Target, a DUF3560 domain-containing protein from Streptomycetaceae: MPTPTGPHDGEPTAARPATPEQREADRLARLADDAEATAERMSRHASGLYGRFAGGQPLLYGHHSYKSAVRDRRRADSATRRAVDAAERAKQARTRARGAQAVADLAAVEAGRTRDWQRSDFRPGDVVTVRDFRRDMAVTSTYRVKRANPKTLTLDGGGGGWDDPKRTYDRILSRTRDGVTVTDPGQLDT

Starting minibinder, 63 residues: MARPIVVTIEITRRDSRGEAMTTHAVALRRAPRPKDVIREIERDIVRRDFPNAESFTIAVFDA

Modelled complex:
């Protein structure tokens, strides 16, 4: 059985290894795709069972027809319940996949840097996006640079200067200067 | 039983020059009631850490 190795289409140059975060996001996206396909199949099945009653005229022919109509209605109702449950599971799977992709996108920015950000990369007036971490959440914020210090950027906090954030260079995701955004500081080298 | 959820927070702020800034936050939490999580986040994070926010949106997704 052949194992897929590297990309075959859509990549014009050498493939880069996916980060662990991107592999997990891809796995969760496949699970979400499968759950969505299942939910769609079950929705079509339930709708198909009710299609026999489109037009509002069930076929009733004696006691046999009555028992058949009751059974068909109960089967359609059960199929609808299962389709609703599958749709909810698909929504949950897609939400989890979207969250994992957001994490993978940040990891890709970090993995793609060819060097660390350093003090000389910044000047007052630059706009940066920084990754911040609170204990129970990931925070991504945009700030204007006020000052580049040896180990940190002092950022404009909006409060008149007395509570301006400071962030170490390892937390910087991008720099925007004159409308140009850079995510890999190595691109700045002459 | 507490279930995992993904919470997103979008906050619009102004810098000292009046330029718009954004803060985006993502958290994975475990909570039985999403409304309680939204109220807690608004009180403890948005109002406490970003008191000068111009606007904000808190959204909850099941994980």
């Amino acid at each position: 059985m052949p194992t897929p190795t590297g990309p075959h289409d859509g990549e014009p140059t050498a493939a880069r290894p996916a980060t662990p975060e991107q592999r997990e996001a891809d796995r969760l996206a496949r699970l979400a795709d499968d759950a969505e396909a299942t939910a769609e199949r079950m929705s079509r099945h339930a709708s198909g069972l009710y299609g026999r009653f489109a037009g509002g005229q069930p076929l009733l022919y004696g006691h046999h027809s009555y028992k058949s109509a009751v059974r068909d209605r109960r089967r359609a109702d059960s199929a609808t319940r299962r389709a609703v449950d599958a749709a909810e599971r698909a929504k949950q799977a897609r939400t989890r996949a979207r969250g994992a992709q957001a994490v993978a996108d940040l990891a890709a920015v970090e993995a793609g840097r060819t060097r660390d950000w350093q003090r000389s990369d910044f000047r007052p007036g630059d706009v940066v996006t920084v990754r911040d971490f609170r204990r129970d959440m990931a925070v991504t914020s945009t700030y204007r640079v006020k000052r580049a210090n040896p180990k940190t950027l002092t950022l404009d906090g909006g409060g008149g200067g007395w509570d301006d954030p400071k962030r170490t260079y390892d937390r910087i995701l991008s720099r925007t200067r004159d409308g140009v955004t850079v995510t890999d500081p190595g691109q700045l080298d002459t | 039983m507490a279930r995992p959820i993904v919470v997103t927070i979008e906050i619009t702020r102004r810098d000292s020059r009046g330029e718009a800034m954004t803060t985006h936050a993502v958290a994975l939490r475990r909570a039985p009631r999403p409304k309680d999580v939204i109220r807690e986040i608004e009180r403890d994070i948005v109002r406490r850490d970003f008191p000068n926010a111009e606007s904000f949106t808190i959204a909850v997704f099941d994980a």

Binder strand 2 pairs with a target strand through backbone hydrogen bonds to Ala138, Thr140 and Thr142. Around this seam, the target offers Met137 and Tyr143 for packing, the charged Arg134, Asp136, Arg144 and Asp156, and a helix carrying Thr95. All mutations are in the binder, and every residue numbered above 63 is the target's. Structures and binding effects alike are computed, not measured, and may be mistaken.

## Design 1: position 29

Problem: Does the p.Arg29Tyr variant outperform the starting design at binding?

Solution: No, they are predicted to perform alike. On strand 2, Arg29 forms a salt bridge with target Asp136, whereas tyrosine only grazes Met137. The bridge seems dispensable, and the starting design remains the current lead.

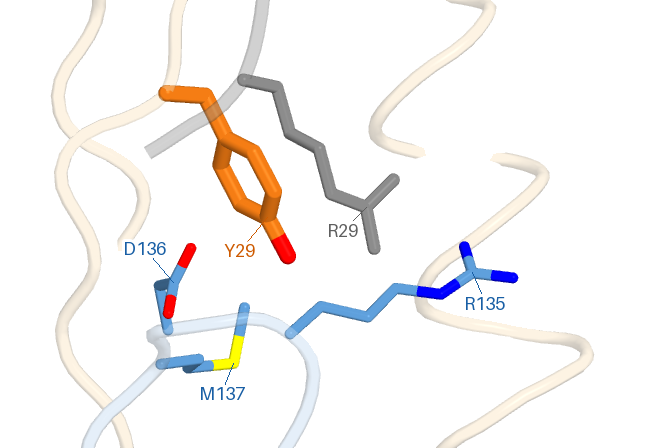
Binder p.Arg29Tyr beside target Arg135, Asp136 and Met137, with the old side chain gray, the new one orange and target residues blue. Here and below, any dashes link polar atoms that lie close in one sampled model; a bond that most other predictions lack is treated as absent in the text.

## Design 2: position 61

Problem: Suppose we introduce p.Phe61Asp. What happens to binding?

Solution: Predicted binding increases. Phe61, on strand 3, rests against target Thr95, while aspartate finds no lasting partner. The contacts do not explain the gain, but this design becomes the current lead.

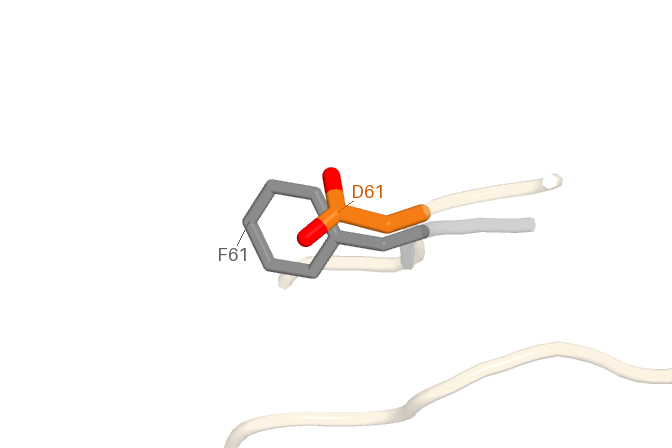
Binder p.Phe61Asp in superposition, with no target residue near enough to draw.

## Design 3: position 59

Problem: Does p.Ala59Val strengthen binding to the target?

Solution: No, modelled binding stays about the same. Neither side chain at this strand 3 position holds a target contact, and although binder Pro4 now meets target Arg96, the current lead stands.

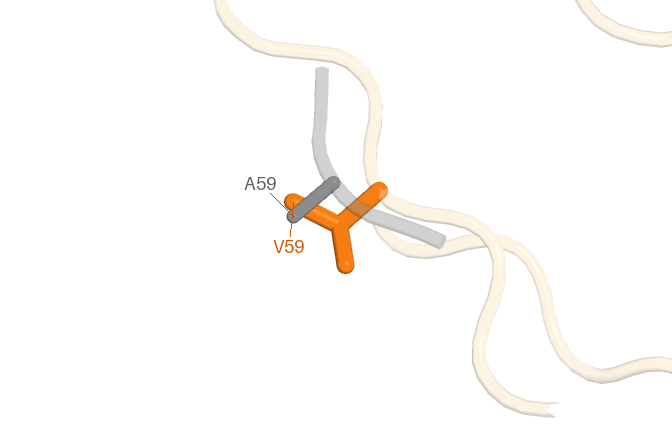
Binder p.Ala59Val, with no target residue within drawing range.

## Design 4: positions 16 and 21

Problem: Can p.Ser16Arg + p.Met21Ile out-bind the current lead?

Solution: No, it is predicted to fall short. In the binder's loop, Arg16 trades serine's side-chain hydrogen bond to target Asp156 for salt bridges with Asp156 and Asp164, but approaches the positive Lys146. On strand 2, Ile21 keeps methionine's contact with target Tyr143 and loses Thr142, as does binder Arg13. Either mutation could be responsible, and neither is kept.

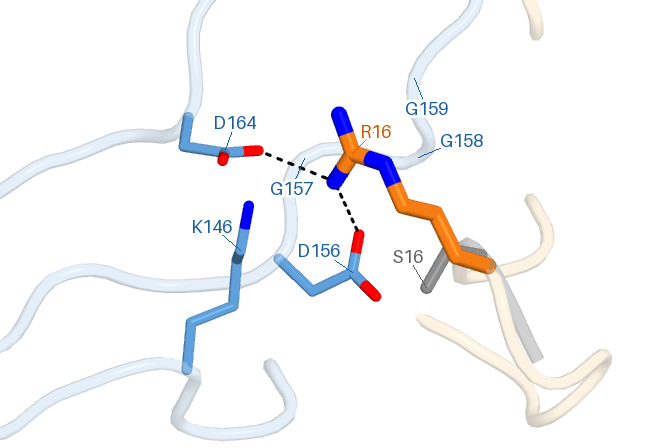
Binder p.Ser16Arg among target Lys146, Asp156, Gly158 and Asp164.

## Design 5: position 9

Problem: Is p.Ile9Val an upgrade over the current lead for binding?

Solution: No, the prediction is a sideways move. Both side chains only brush target Met137 from strand 1, so trimming a carbon probably costs little. Ile9 stays.

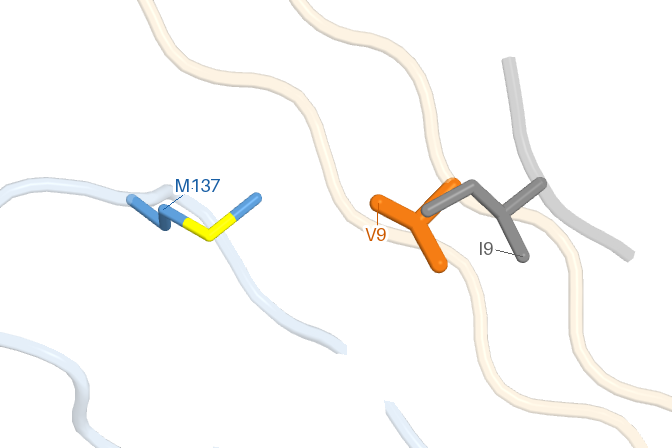
Binder p.Ile9Val next to target Met137.

## Design 6: position 24

Problem: Up, down or flat: how does p.His24Ile affect binding?

Solution: Up, by prediction. Isoleucine preserves histidine's backbone pairing with target Thr140 and adds packing against Arg98 and Ala102 on the helix. Its branched, nonpolar side chain plausibly suits both binder strand 2 and the hydrocarbon parts of those residues.

The binder also shifts. Its Thr8 and Glu10 engage target Thr95, and Glu10 forms a salt bridge with Arg98, while Val6, Val26 and Ala25 give up some packing. This is the new current lead, carrying Asp61 and Ile24.

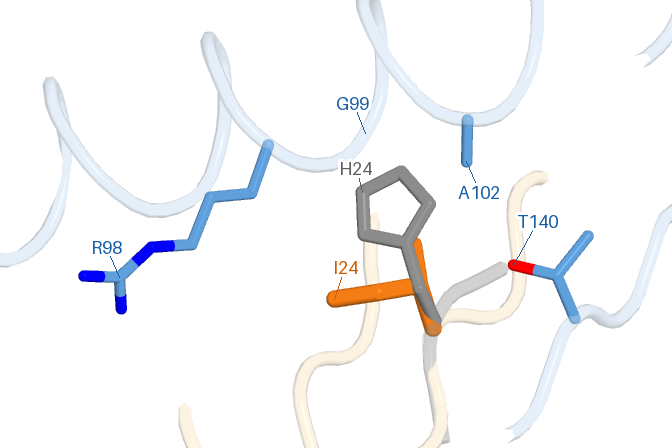
Binder p.His24Ile in superposition, with target Arg98, Gly99, Ala102 and Thr140.

## Design 7: position 59

Problem: With Ile24 in place, does p.Ala59Val outperform the current lead?

Solution: No, it is predicted to underperform by a wide margin. In the current lead, Ala59 lies against target Thr95 and Arg96. Valine loses both contacts, and binder Thr8 and Glu10 let go of the helix too. Ala59 stays, and we see that a mutation's effect can depend on its background.

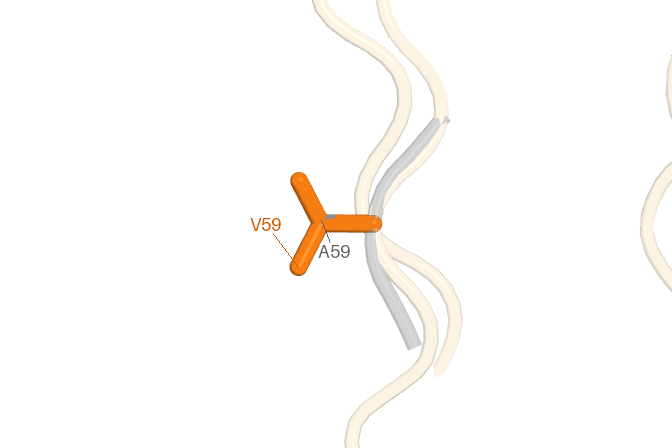
Binder p.Ala59Val in superposition, with no target residue close enough to show.

## Design 8: position 45

Problem: What happens to binding if we introduce p.Ile45Thr?

Solution: Computed binding stays put. From the binder's helix, threonine touches target Met137 as isoleucine does, suggesting tolerance for a smaller, more polar residue. Binder Thr8 gains contact with target Gly99, and the Ile58 backbone with Gln92, without a clear benefit. Ile45 is retained.

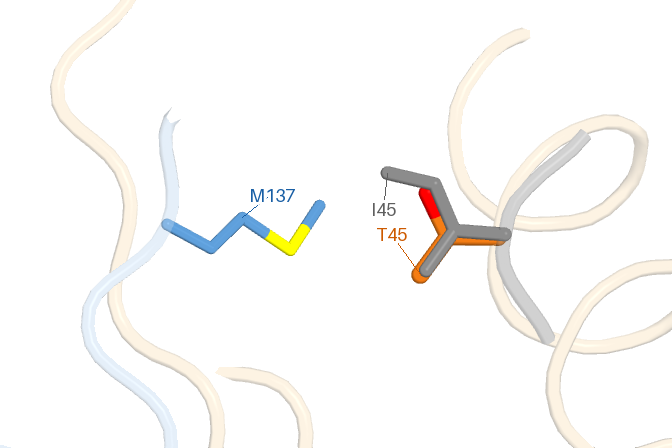
Binder p.Ile45Thr beside target Met137.

## Design 9: position 21

Problem: Does p.Met21Asn strengthen binding?

Solution: No, predicted binding gets far weaker. Met21 lies across target Thr142 and Tyr143, but with asparagine the binder cannot be placed reliably. A short, polar amide probably cannot replace methionine's long, nonpolar reach. Met21 stays.

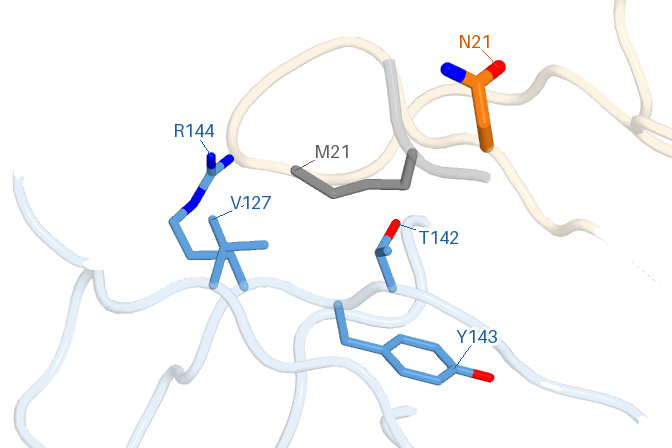
Binder p.Met21Asn in superposition, with target Val127, Thr142, Tyr143 and Arg144.

## Design 10: position 13

Problem: Can p.Arg13Thr out-bind the current lead?

Solution: No, it falls far short in the prediction. From strand 1, Arg13 hydrogen-bonds to the backbone of target Thr142 and leans on Tyr143. Threonine does neither, presumably because it is too short. The binder shifts, its Thr8 and Glu10 lose the target helix, and the mutation is dropped.

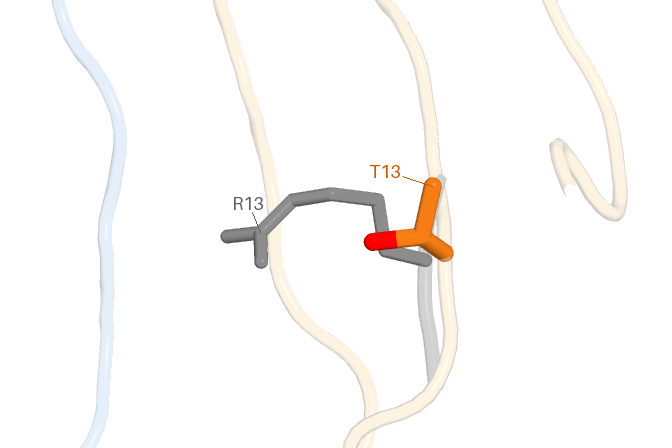
Binder p.Arg13Thr in superposition, with no target residue within drawing range.

## Design 11: positions 24 and 26

Problem: Is p.Ile24Tyr + p.Val26Tyr an upgrade for binding?

Solution: No, it is a large predicted downgrade. Binder Ile24 and Val26 pair with the target backbone at Thr140 and Ala138 while fitting against Arg98, Gly99, Ala102 and Val103. The tyrosines hold none of these contacts, and the binder moves. Two rings may be too bulky here, though we cannot blame either alone. Neither is kept.

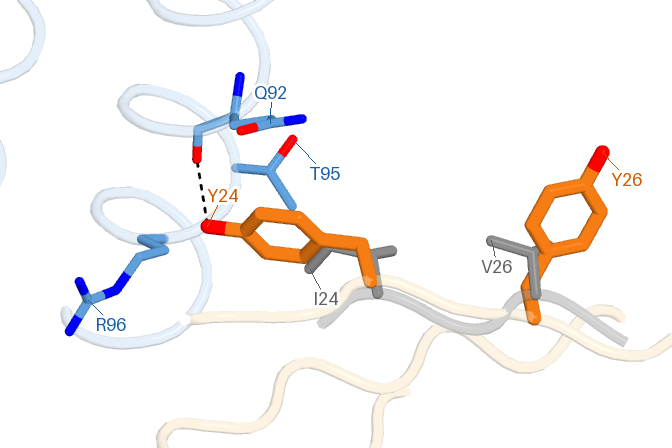
Binder p.Ile24Tyr + p.Val26Tyr in superposition, with target Gln92, Thr95 and Arg96.

## Design 12: positions 26 and 59

Problem: Up, down or flat: where does p.Val26Arg + p.Ala59Val take binding?

Solution: Up, as modelled. Arg26 keeps valine's contacts with target Gly99, Val103 and the Ala138 backbone, and adds Ala100, probably using its long hydrocarbon stem. Val59 adds target Gln92 to alanine's contacts with Thr95 and Arg96. Elsewhere, binder Ala25 and Ala27 meet target Met137, and Pro51 meets Trp162.

Val59 alone fares far worse on this same background in Design 7, so Arg26 appears to change how it fits. Arg26 alone is untested. Both pass into the current lead.

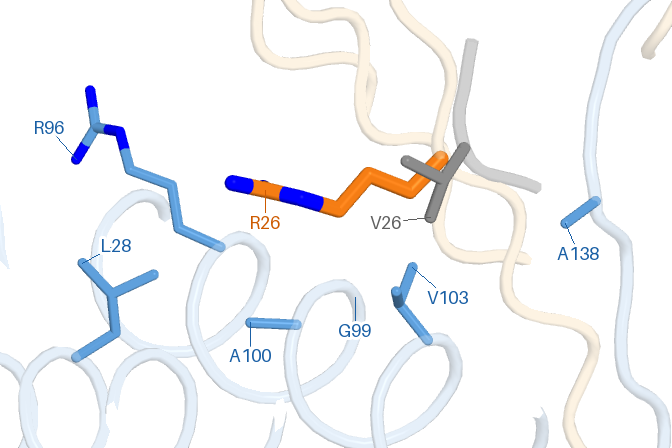
Binder p.Val26Arg with target Leu28, Arg96, Gly99, Ala100, Val103 and Ala138.

## Design 13: position 26

Problem: Does p.Arg26Glu outperform the current lead at binding?

Solution: No, it is expected to underperform. Glutamate retains target Val103 and the Ala138 backbone bond but loses Gly99 and Ala100. Binder Ala25 also leaves target Met137, and Pro51 and Asn52 leave Trp162. Shorter reach, reversed charge or both may be responsible. Arg26 stays.

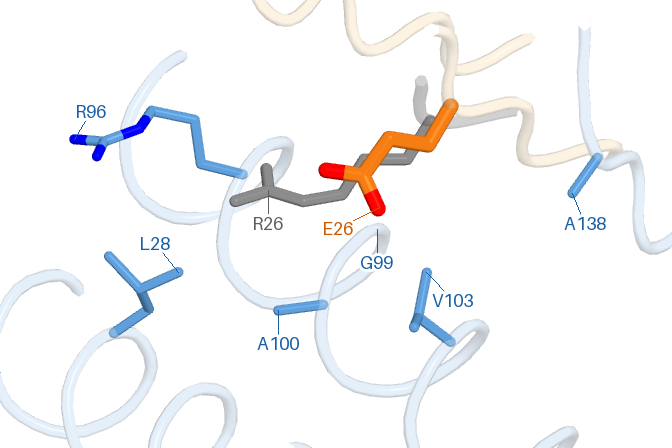
Binder p.Arg26Glu with target Leu28, Arg96, Gly99, Ala100, Val103 and Ala138.

## Design 14: positions 13 and 15

Problem: Suppose we introduce p.Arg13Leu + p.Asp15Arg. What happens to binding?

Solution: Predicted binding decreases sharply, and no dependable arrangement of the complex emerges. Leucine's side chain cannot supply Arg13's hydrogen bond to target Thr142. Asp15, also on strand 1, forms a salt bridge with target Arg144, which arginine might instead repel. The two effects cannot be separated, and both mutations are dropped.

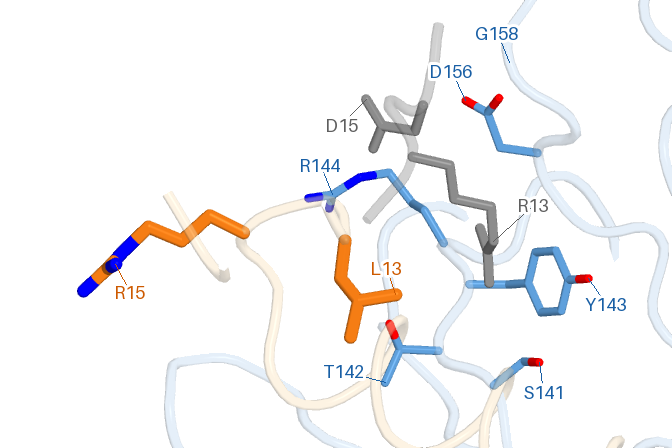
Binder p.Arg13Leu + p.Asp15Arg in superposition, with target Thr142, Tyr143, Arg144 and Asp156.

## Design 15: position 25

Problem: Does p.Ala25Gln strengthen binding?

Solution: No, computed binding gets much weaker. Ala25 tucks against target Met137 and Val139 in the middle of the paired strand. With glutamine, the binder's placement becomes uncertain, perhaps because a larger, polar side chain does not fit this nonpolar spot. Ala25 stays.

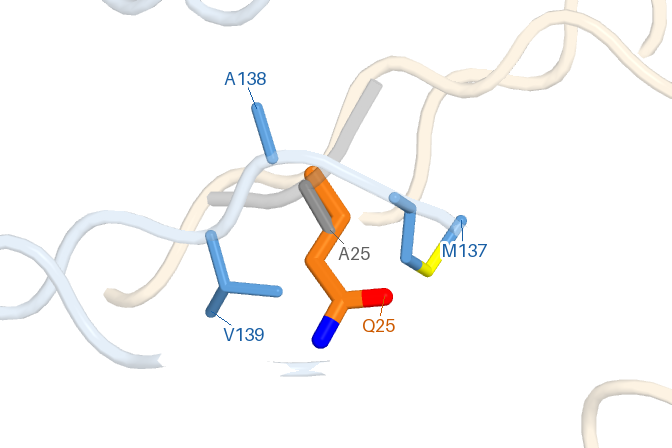
Binder p.Ala25Gln in superposition, with target Met137, Ala138 and Val139.

## Design 16: position 23

Problem: Can p.Thr23Glu out-bind the current lead?

Solution: No, the prediction is a tie. On strand 2, glutamate keeps threonine's hydrogen bond to target Ser141 and gains a salt bridge with Arg134. However, it sits near the negative Asp132, binder Asp49 loses its own bridge to Arg134, and Arg26 loses its backbone bond to target Ala138. Gains and losses may cancel, and Thr23 stays.

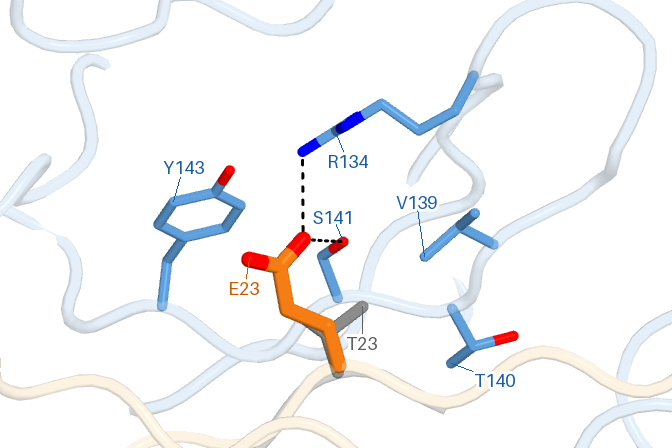
Binder p.Thr23Glu with target Arg134, Val139, Thr140, Ser141 and Tyr143.

## What the target wants

Design 12 ranks best overall. It carries p.His24Ile + p.Val26Arg + p.Ala59Val + p.Phe61Asp, has a confidently modelled interface, and is predicted to bind far better than the start.

Its sequence: MARPIVVTIEITRRDSRGEAMTTIARALRRAPRPKDVIREIERDIVRRDFPNAESFTIVVDDA

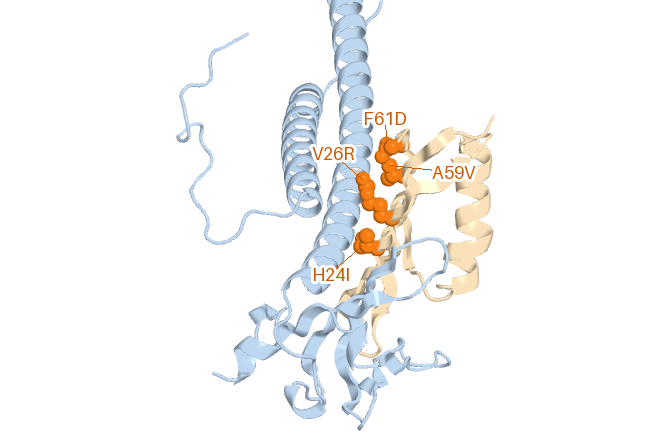
The whole final complex, with the target pale blue, the binder pale orange and side chains that differ from the start as orange spheres.

The predictions favor a binder that pairs its backbone with the target strand at positions 22, 24 and 26 while covering the neighboring helix. Toward that helix, they favor nonpolar Ile24 and the combination of long Arg26 with Val59, supported by Thr8 and Glu10. They also prefer aspartate to phenylalanine at binder position 61, which in the final complex forms a salt bridge with target Arg96.

Along the target strand, they favor small Ala25 against Met137 and Val139, and long Met21 and Arg13 against Thr142 and Tyr143. Acidic Asp15 beside target Arg144 looks worth keeping, though it is never changed alone. Binder positions 9, 23, 29 and 45 tolerate the substitutions tried.

The predictions discourage short polar residues at binder positions 13 and 21, glutamine at 25, glutamate at 26, paired tyrosines at 24 and 26, and Val59 alongside Ile24 while position 26 is still valine.